# A minibinder against Peptidase P60

A tryptophan sat at one end of the binding site on Peptidase P60 from Alphaproteobacteria, sharing a helix with an arginine and a histidine. Beyond it, strands and loops presented more arginines, histidines and tyrosines to a 94-residue minibinder. Every structure and effect described here was computed, and none was measured.

Target sequence: MMSMQMEVVTEAKSWLGTPYRHQASLKHVGCDCLGLLRGVWREVKGDEPELAPPYAPRWSDATKNDLLLEMAERNFCRKSQGAEIEVGDILLFKYRQNLPTRHVAIAISSDEFIHAYAGRGVVVNSFSAWWQRHMAGHFSWHYAAKS

Starting binder: SANEFPKGYSKKEKIEKLKQWRESIKQHLKDQKEIIDLEIKIVENESEDDMSDLGKEEKKEDIEMLKLEKKLIKIAAEDNLRVSKEWIEEVKAQ

The predicted pose of the binder on its target:
């Protein structure tokens, strides 16, 4: 049996080139950043995924609740600040501490991650200093056998 | 593709769902533009008095990334609106 980390990375890579489509989660047809994560979850966990939380449609709603961070906290294991990036880890990003988390990616190595990025679709990015500086959360998958 | 609907959807239901998706794209673009514009203002208004040269450069980089993200979100919305229109026409032609 392939490790969960390897299953996550293998599945995430299979989404490369999927076009960016708002609120979608269909491999090679379209996804947004959360849609990529949802797709990987469906394949790796085998469980019904948690329904995606509503996107925050307005600034005031987003600033009251950090919906993406809250979803991650419910569904993944938060790693301590400064922990090493391991393959398969979930990375969240924001521009400022007082602003909501706005982006999610999946690490494929200590130096690279996969994400669905507006205007580009599902691509690999280097985990450059800019992204490291803006990391809002770092999570691993719960260890669990597929149900 | 227009053929990605679950089975049992009528032509009319598919078109209605695609029109709803189009409205969601438009509303999302409007909301994201407002959010990003506010974020740019917040970053621009940060005092530089206590910033290192590196901190000032990072502030500038962050503003440029926000401006780029705003441009990319607009491009994505325009592409999604174009595709959704094409899918509506595909369904109508079925």
């Amino acid at each position: 049996m392939m490790s969960m980390q390897m299953e996550v990375v293998t599945e995430a890579k299979s989404w490369l080139g999927t076009p960016y489509r708002h609120q979608a989660s269909l491999k090679h047809v379209g996804c947004d950043c959360l849609g990529l994560l949802r797709g990987v979850w469906r394949e790796v966990k085998g469980d019904e995924p948690e329904l995606a939380p509503p996107y925050a449609p307005r600034w005031s709603d987003a600033t009251k609740n950090d919906l993406l961070l809250e979803m991650a906290e419910r569904n993944f294991c938060r790693k301590s600040q400064g922990a090493e990036i391991e393959v398969g880890d979930i990375l969240l990003f924001k521009y400022r501490q007082n602003l909501p988390t706005r982006h999610v990616a999946i690490a494929i190595s200590s130096d690279e991650f996969i994400h669905a990025y507006a205007g580009r679709g599902v691509v690999v990015n280097s985990f450059s200093a800019w992204w490291q500086r803006h990391m809002a959360g770092h999570f691993s998958w719960h260890y669990a056998a597929k149900s | 593709s227009a053929n990605e609907f679950p089975k049992g959807y009528s032509k009319k239901e598919k078109i209605e769902k695609l029109k709803q998706w189009r409205e969601s794209i438009k509303q999302h673009l409007k909301d994201q533009k407002e959010i990003i514009d506010l974020e740019i203002k917040i970053v621009e208004n940060e005092s530089e008095d206590d910033m290192s040269d590196l901190g000032k450069e990072e502030k500038k980089e962050d503003i440029e990334m926000l401006k780029l993200e705003k441009k990319l979100i607009k491009i994505a919305a325009e592409d999604n609106l174009r595709v959704s229109k094409e899918w509506i026409e595909e369904v109508k032609a079925q």

The binder's first helix ran past target H22, R102 and R96, while its second stretched from that tryptophan, target W130, to target R21. Each step was compared with the baseline, the best design up to that point.

## The target's R133 and R102

The binder substitution E58->Y left predicted affinity about the same. On the second helix, the glutamate had lain against target R133 and formed a salt bridge with it. Tyrosine kept only the packing, which suggested that this charge pair was dispensable. The starting design remained the baseline.

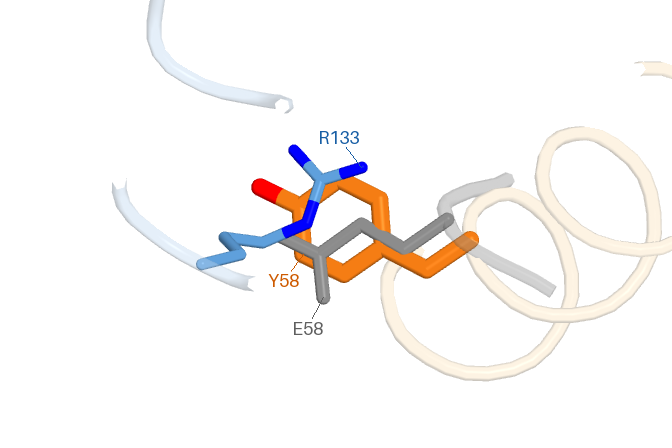
E58->Y beside target R133, with the old side chain gray, the new one orange and target residues blue. In every panel, a dashed line is a polar contact in that particular model; only those that persist from model to model count as bonds in the text.

With Q32->H/E39->D, on the first helix, predicted binding was weaker. Histidine lost the glutamine's hydrogen bond to target R102, while aspartate still touched target L99 and paired with R102. The missing bond or the shorter acid could have been responsible, and neither substitution was kept.

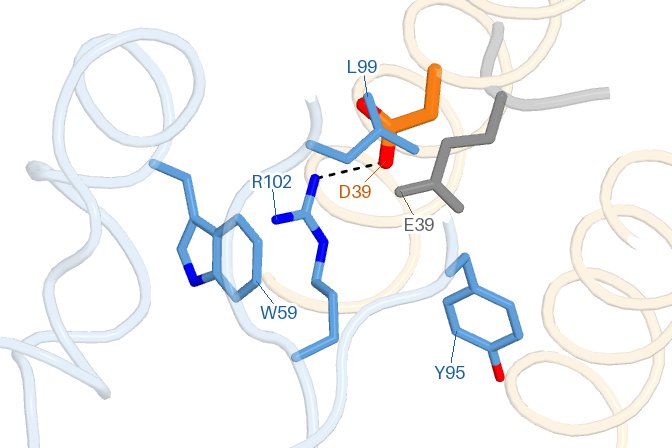
E39->D with target W59, Y95, L99 and R102.

K30->W/E58->M was predicted to destabilize the complex greatly and was discarded. Methionine, like tyrosine before it, rested on target R133 without a salt bridge. The tryptophan grazed target R58, where lysine had made no lasting contact, and binder W21, S24 and I25 lost contacts with target H22. Since position 58 had already tolerated losing its charge, the bulky W30 was the likelier cause.

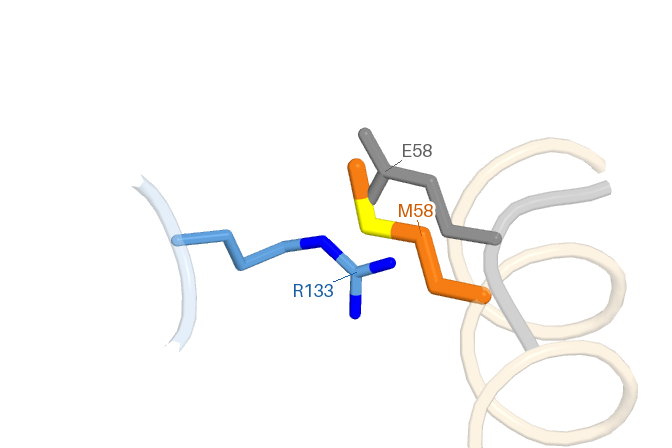
E58->M next to target R133.

For E39->D/I73->L, predicted affinity decreased, so the baseline stood. This time aspartate kept target L99 but lost the salt bridge to R102, and binder M65 came off target Y95. Leucine, like isoleucine, only brushed target A118. The shortened acid was common to both weaker designs that carried it, which made it suspect, although it was never tested alone.

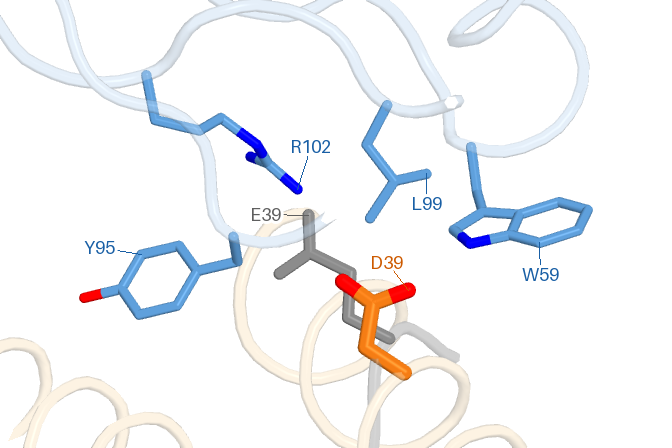
E39->D among target W59, Y95, L99 and R102.

Q32->E made no appreciable difference to predicted binding and was not adopted. Despite its complementary charge, glutamate formed no stable contact in place of the glutamine's hydrogen bond to target R102. That bond therefore seemed to matter little, adding to the case against D39.

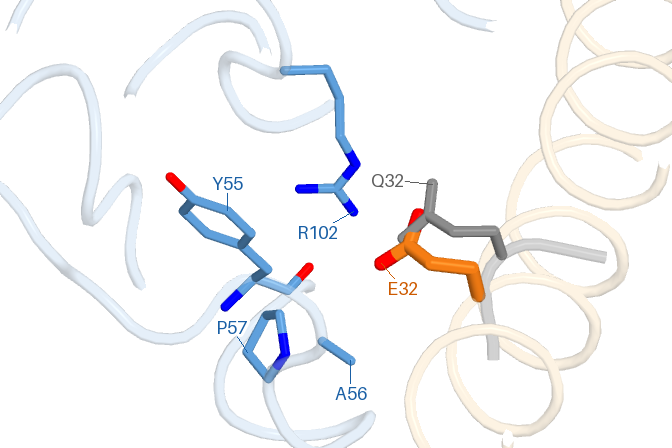
Q32->E with target Y55, A56, P57 and R102.

## The two ends of the site

E4->L/N80->D was predicted to stabilize the complex and became the baseline. On the second helix, N80 had packed against target R21 and hydrogen-bonded to the backbone of Y20 and H22. Aspartate gave up the Y20 bond but added a salt bridge to R21, even as binder R82 came near that same positive charge. In the N-terminal loop, leucine touched target L26 and V29 more lightly than glutamate had. The new charge pair was a plausible explanation, but the two substitutions were not separated.

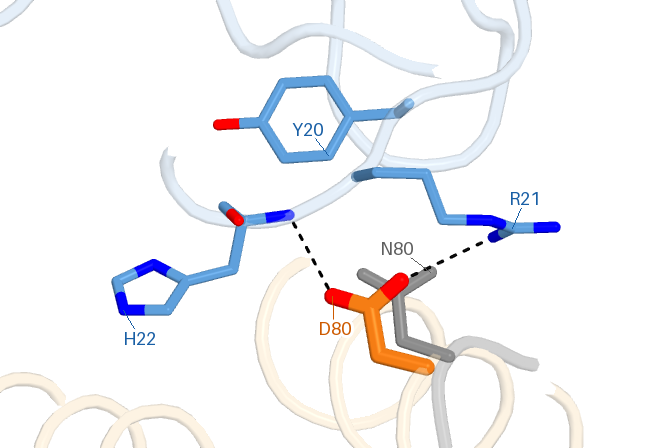
N80->D beside target Y20, R21 and H22.

Predicted affinity was far lower for L4->S/D62->W, which was rejected. D62, on the second helix, had formed salt bridges with target R96 and R133 and a hydrogen bond with H134. Tryptophan could not replace that network. The binder adopted a different pose, with the ring against target F93, Y95, R102, H103, W130 and W131, and S4 just reaching target Y55. Removing the acid from its basic surroundings probably did most of the harm.

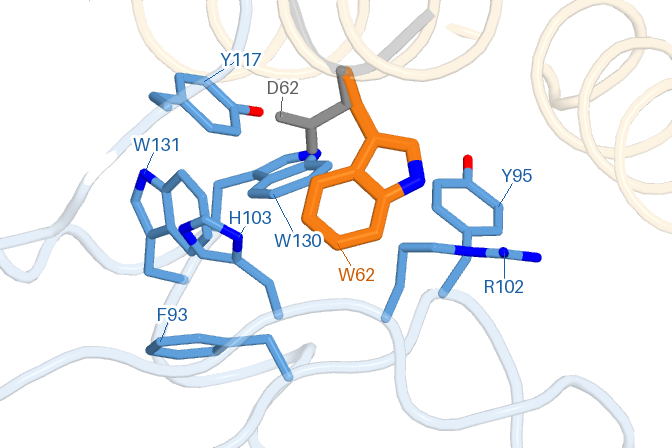
D62->W with target F93, Y95, R102, H103, Y117, W130 and W131, the old binder laid onto the new pose.

## The target's H22 loop

H28->F scored level with the baseline in predicted affinity and was set aside. Either ring packed against target H22 from the first helix, so the histidine's polar atoms appeared unnecessary. Binder I35 gained a contact with target S60 and binder S24 lost its bond to H22, with no net effect.

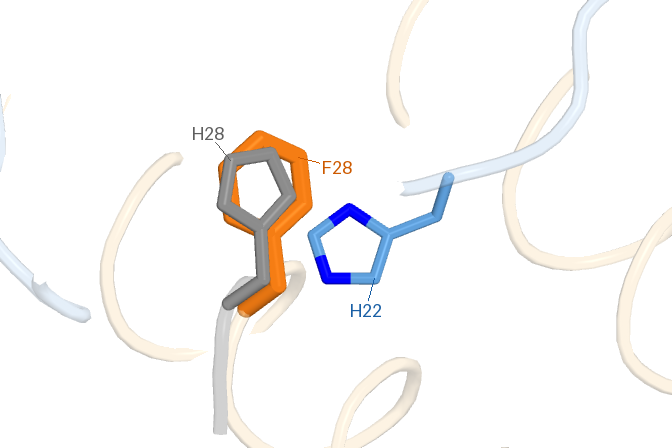
H28->F against target H22.

After S24->D, predicted binding was essentially unchanged, as was the baseline. Serine had hydrogen-bonded to target H22 and Q23, whereas aspartate hardly reached them. These bonds may have been worth little more than the bonds to water that they replaced.

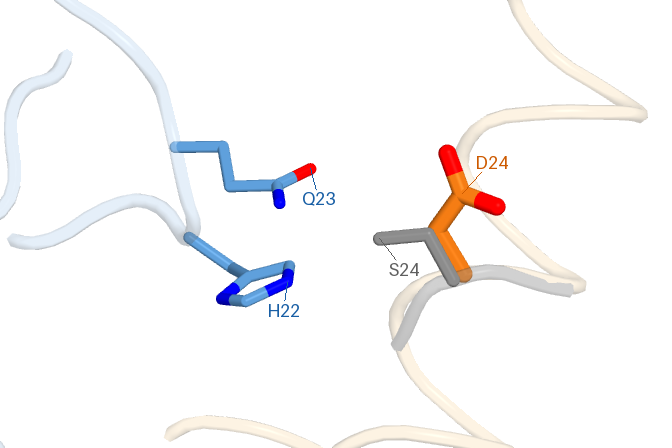
S24->D near target H22 and Q23.

## Around the target's Y95 and L99

M51->L/L66->Y neither raised nor lowered predicted affinity and was not retained. The loop methionine's faint contact with target R96 disappeared, while tyrosine took over the leucine's packing on target Y95. Binder E39 switched its salt bridge from target R102 to R96, a hint that it had no strongly preferred partner.

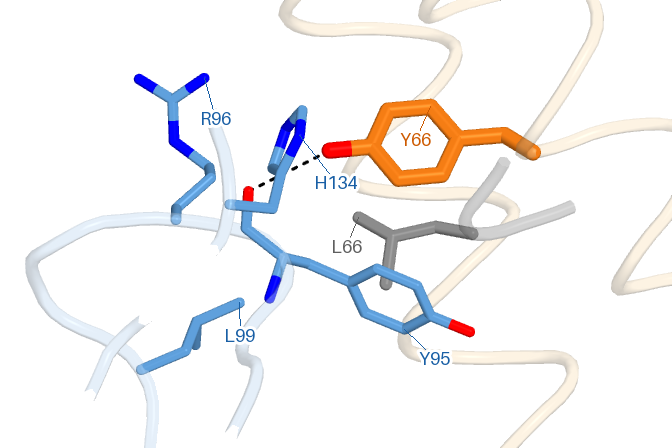
L66->Y with target Y95, R96, L99 and H134.

Predicted binding held steady with E69->M, so glutamate stayed. In this baseline E69, on the second helix, simply lay against target Y95. Methionine did likewise and also reached target R102, but the additional nonpolar contact brought no evident benefit.

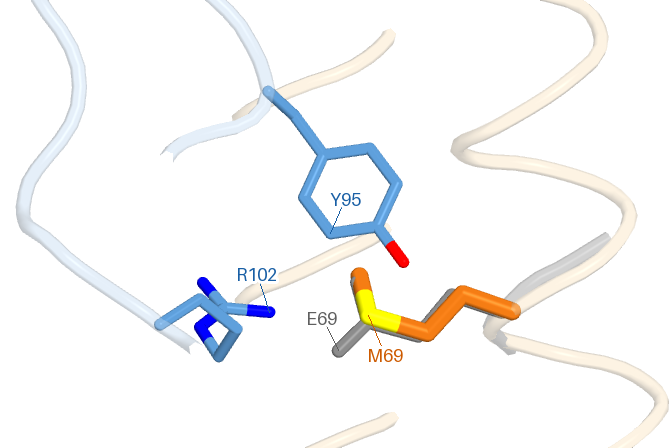
E69->M beside target Y95 and R102.

S24->H/E69->L also gave a predicted affinity close to the baseline and was dropped. Histidine lost the serine's hydrogen bonds and only skimmed target Q23, while leucine maintained the contact with target Y95. Position 69 seemed to need no charge as long as it covered that ring.

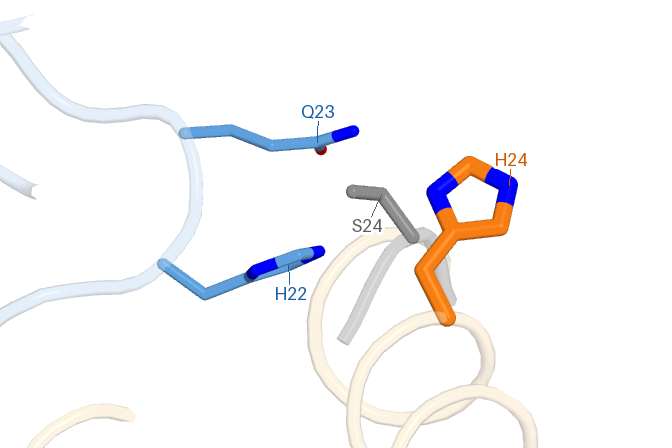
S24->H near target H22 and Q23.

With E39->Y, predicted affinity increased, and the design became the new baseline. Glutamate had touched target L99 and formed a salt bridge with R102, whereas tyrosine packed against both. An aromatic face can cover a leucine and lie along an arginine, which may have suited this spot better than a charge pair did. Binder D62 also regained a hydrogen bond to target W130, although binder M65 lost its packing on target Y95. As a lone substitution, the tyrosine could be credited with the gain.

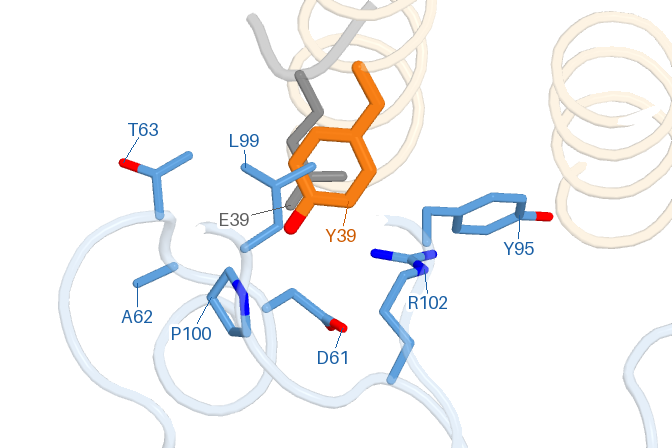
E39->Y among target D61, A62, T63, Y95, L99, P100 and R102.

## The target's T63 and H22 loops

I25->Q/L38->Y, on the first helix, produced no clear change in predicted binding and was not carried forward. Glutamine replaced the isoleucine's packing on target H22 with a hydrogen bond to its backbone, and tyrosine settled on target T63, which leucine had scarcely touched. Binder W21 lost its contacts with target R21 and H22, so gains and losses may have cancelled.

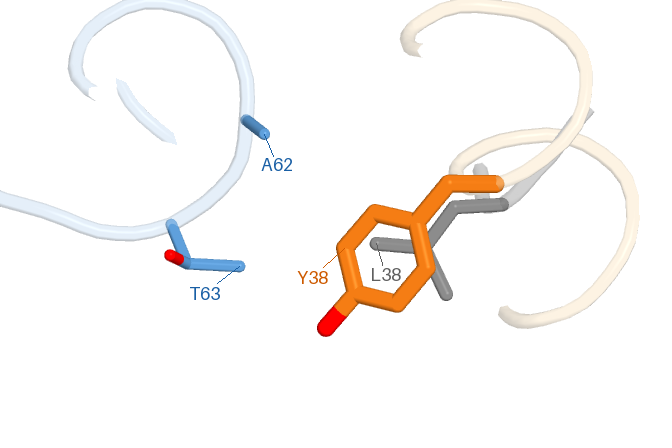
L38->Y beside target A62 and T63.

For D31->Y/D80->N, predicted affinity was again similar, and the baseline was kept. Position 31 exchanged a marginal contact with target P57 for equally marginal ones with A62 and T63. Asparagine lost the salt bridge to target R21 but recovered the bond to the Y20 backbone. Unless the tyrosine hid a loss, this cast doubt on the D80 charge as the source of the earlier gain.

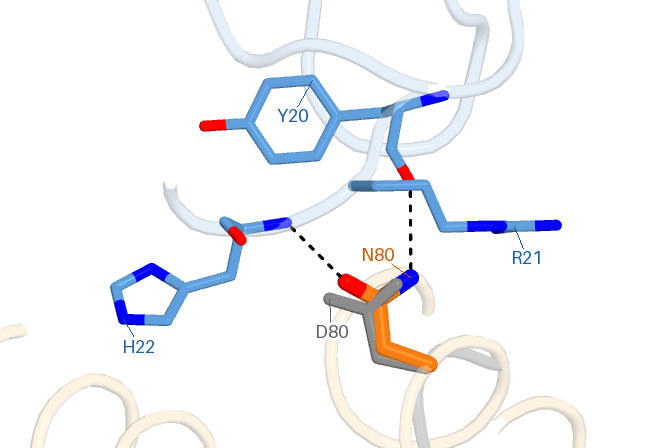
D80->N with target Y20, R21 and H22.

## The target's R96, R21 and A118

E46->Q/D79->Y scored below the baseline in predicted affinity and was rejected. In the loop between the helices, glutamine reduced a salt bridge with target R96 to a hydrogen bond. On the second helix, tyrosine lost the aspartate's salt bridge to target R21 and made only glancing contact. Binder W21 and S24 also lost hydrogen bonds to the target's H22 loop. Either acid, or both, could have mattered.

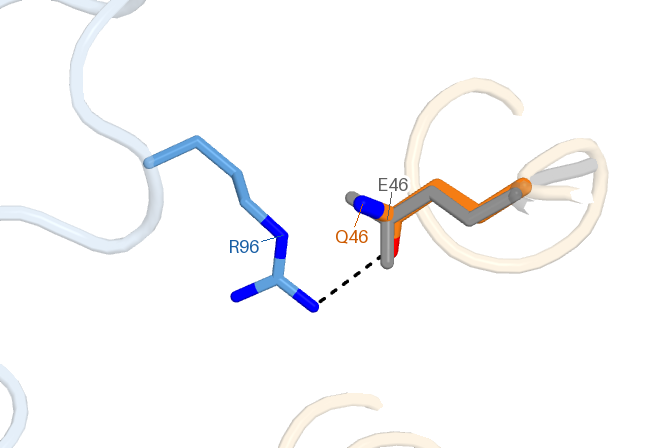
E46->Q next to target R96.

Predicted binding was much weaker with D62->S/D79->P, and neither was kept. Serine bonded to the backbone of target Y95, but the aspartate's links to target R96, R133, W130 and H134 were gone. Proline made no lasting contact in place of the salt bridge to target R21, and may have distorted the helix. The pose shifted, and binder W21 left target R21 and H22. The blame could not be divided, but both replacements of D62 had now coincided with a displaced binder.

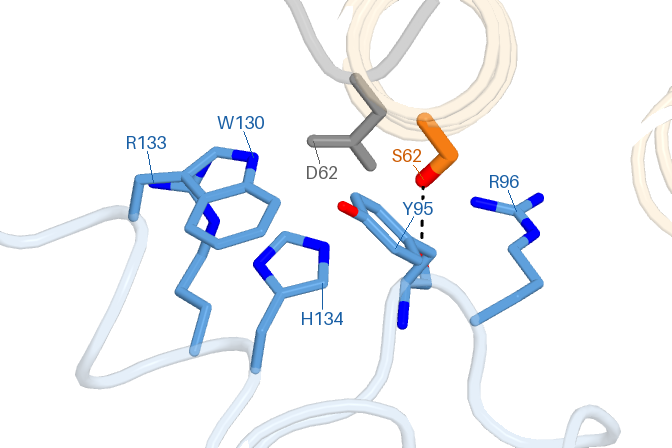
D62->S with target Y95, R96, W130, R133 and H134.

I73->Y left predicted affinity where it was and was not adopted. Isoleucine had sat at the fringe of target R102 and A118, while tyrosine packed properly against A118. The contacts did not explain why this closer fit brought no gain.

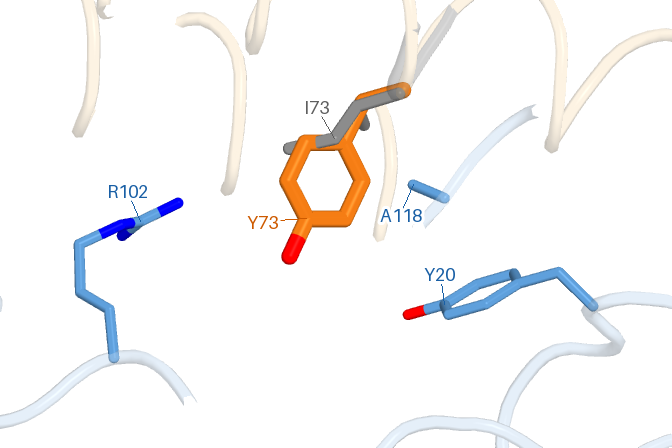
I73->Y near target Y20, R102 and A118.

## The interface as a whole

The best design carried E4->L/E39->Y/N80->D. Its predicted affinity was far higher than that of the starting binder, and its interface was modelled with confidence.

Final binder: SANLFPKGYSKKEKIEKLKQWRESIKQHLKDQKEIIDLYIKIVENESEDDMSDLGKEEKKEDIEMLKLEKKLIKIAAEDDLRVSKEWIEEVKAQ

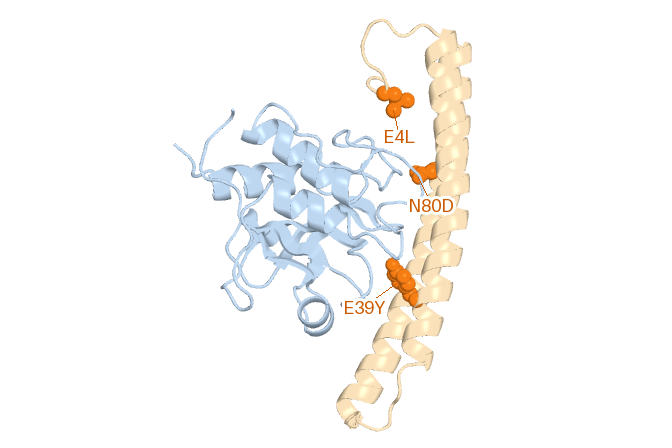
The final complex, with the target pale blue, the binder pale orange and side chains that differ from the start as orange spheres.

The predictions favored a binder that met this arginine-rich surface with well-placed acids and an aromatic ring. The clearest single preference was for tyrosine at binder position 39, against target L99 and R102. Aspartate at 62, among target R96, R133, W130 and H134, appeared to anchor the pose. Keeping acids at 46 and 79, facing target R96 and R21, was also favored, although that evidence came from paired substitutions. L4 and D80 helped together, but asparagine at 80 remained a reasonable alternative.

Other positions seemed to need packing more than a particular chemistry: a ring at 28 against target H22, a sizeable side chain at 58 along target R133, and cover for target Y95 from 66 and 69. The hydrogen bonds from 24 and 32 looked expendable, and larger rings at 38 and 73 brought no predicted gain. With the caveat that each was tested alongside another substitution, the predictions argued against replacing D62, shortening position 39 to aspartate, putting tryptophan at 30, or placing tyrosine or proline at 79.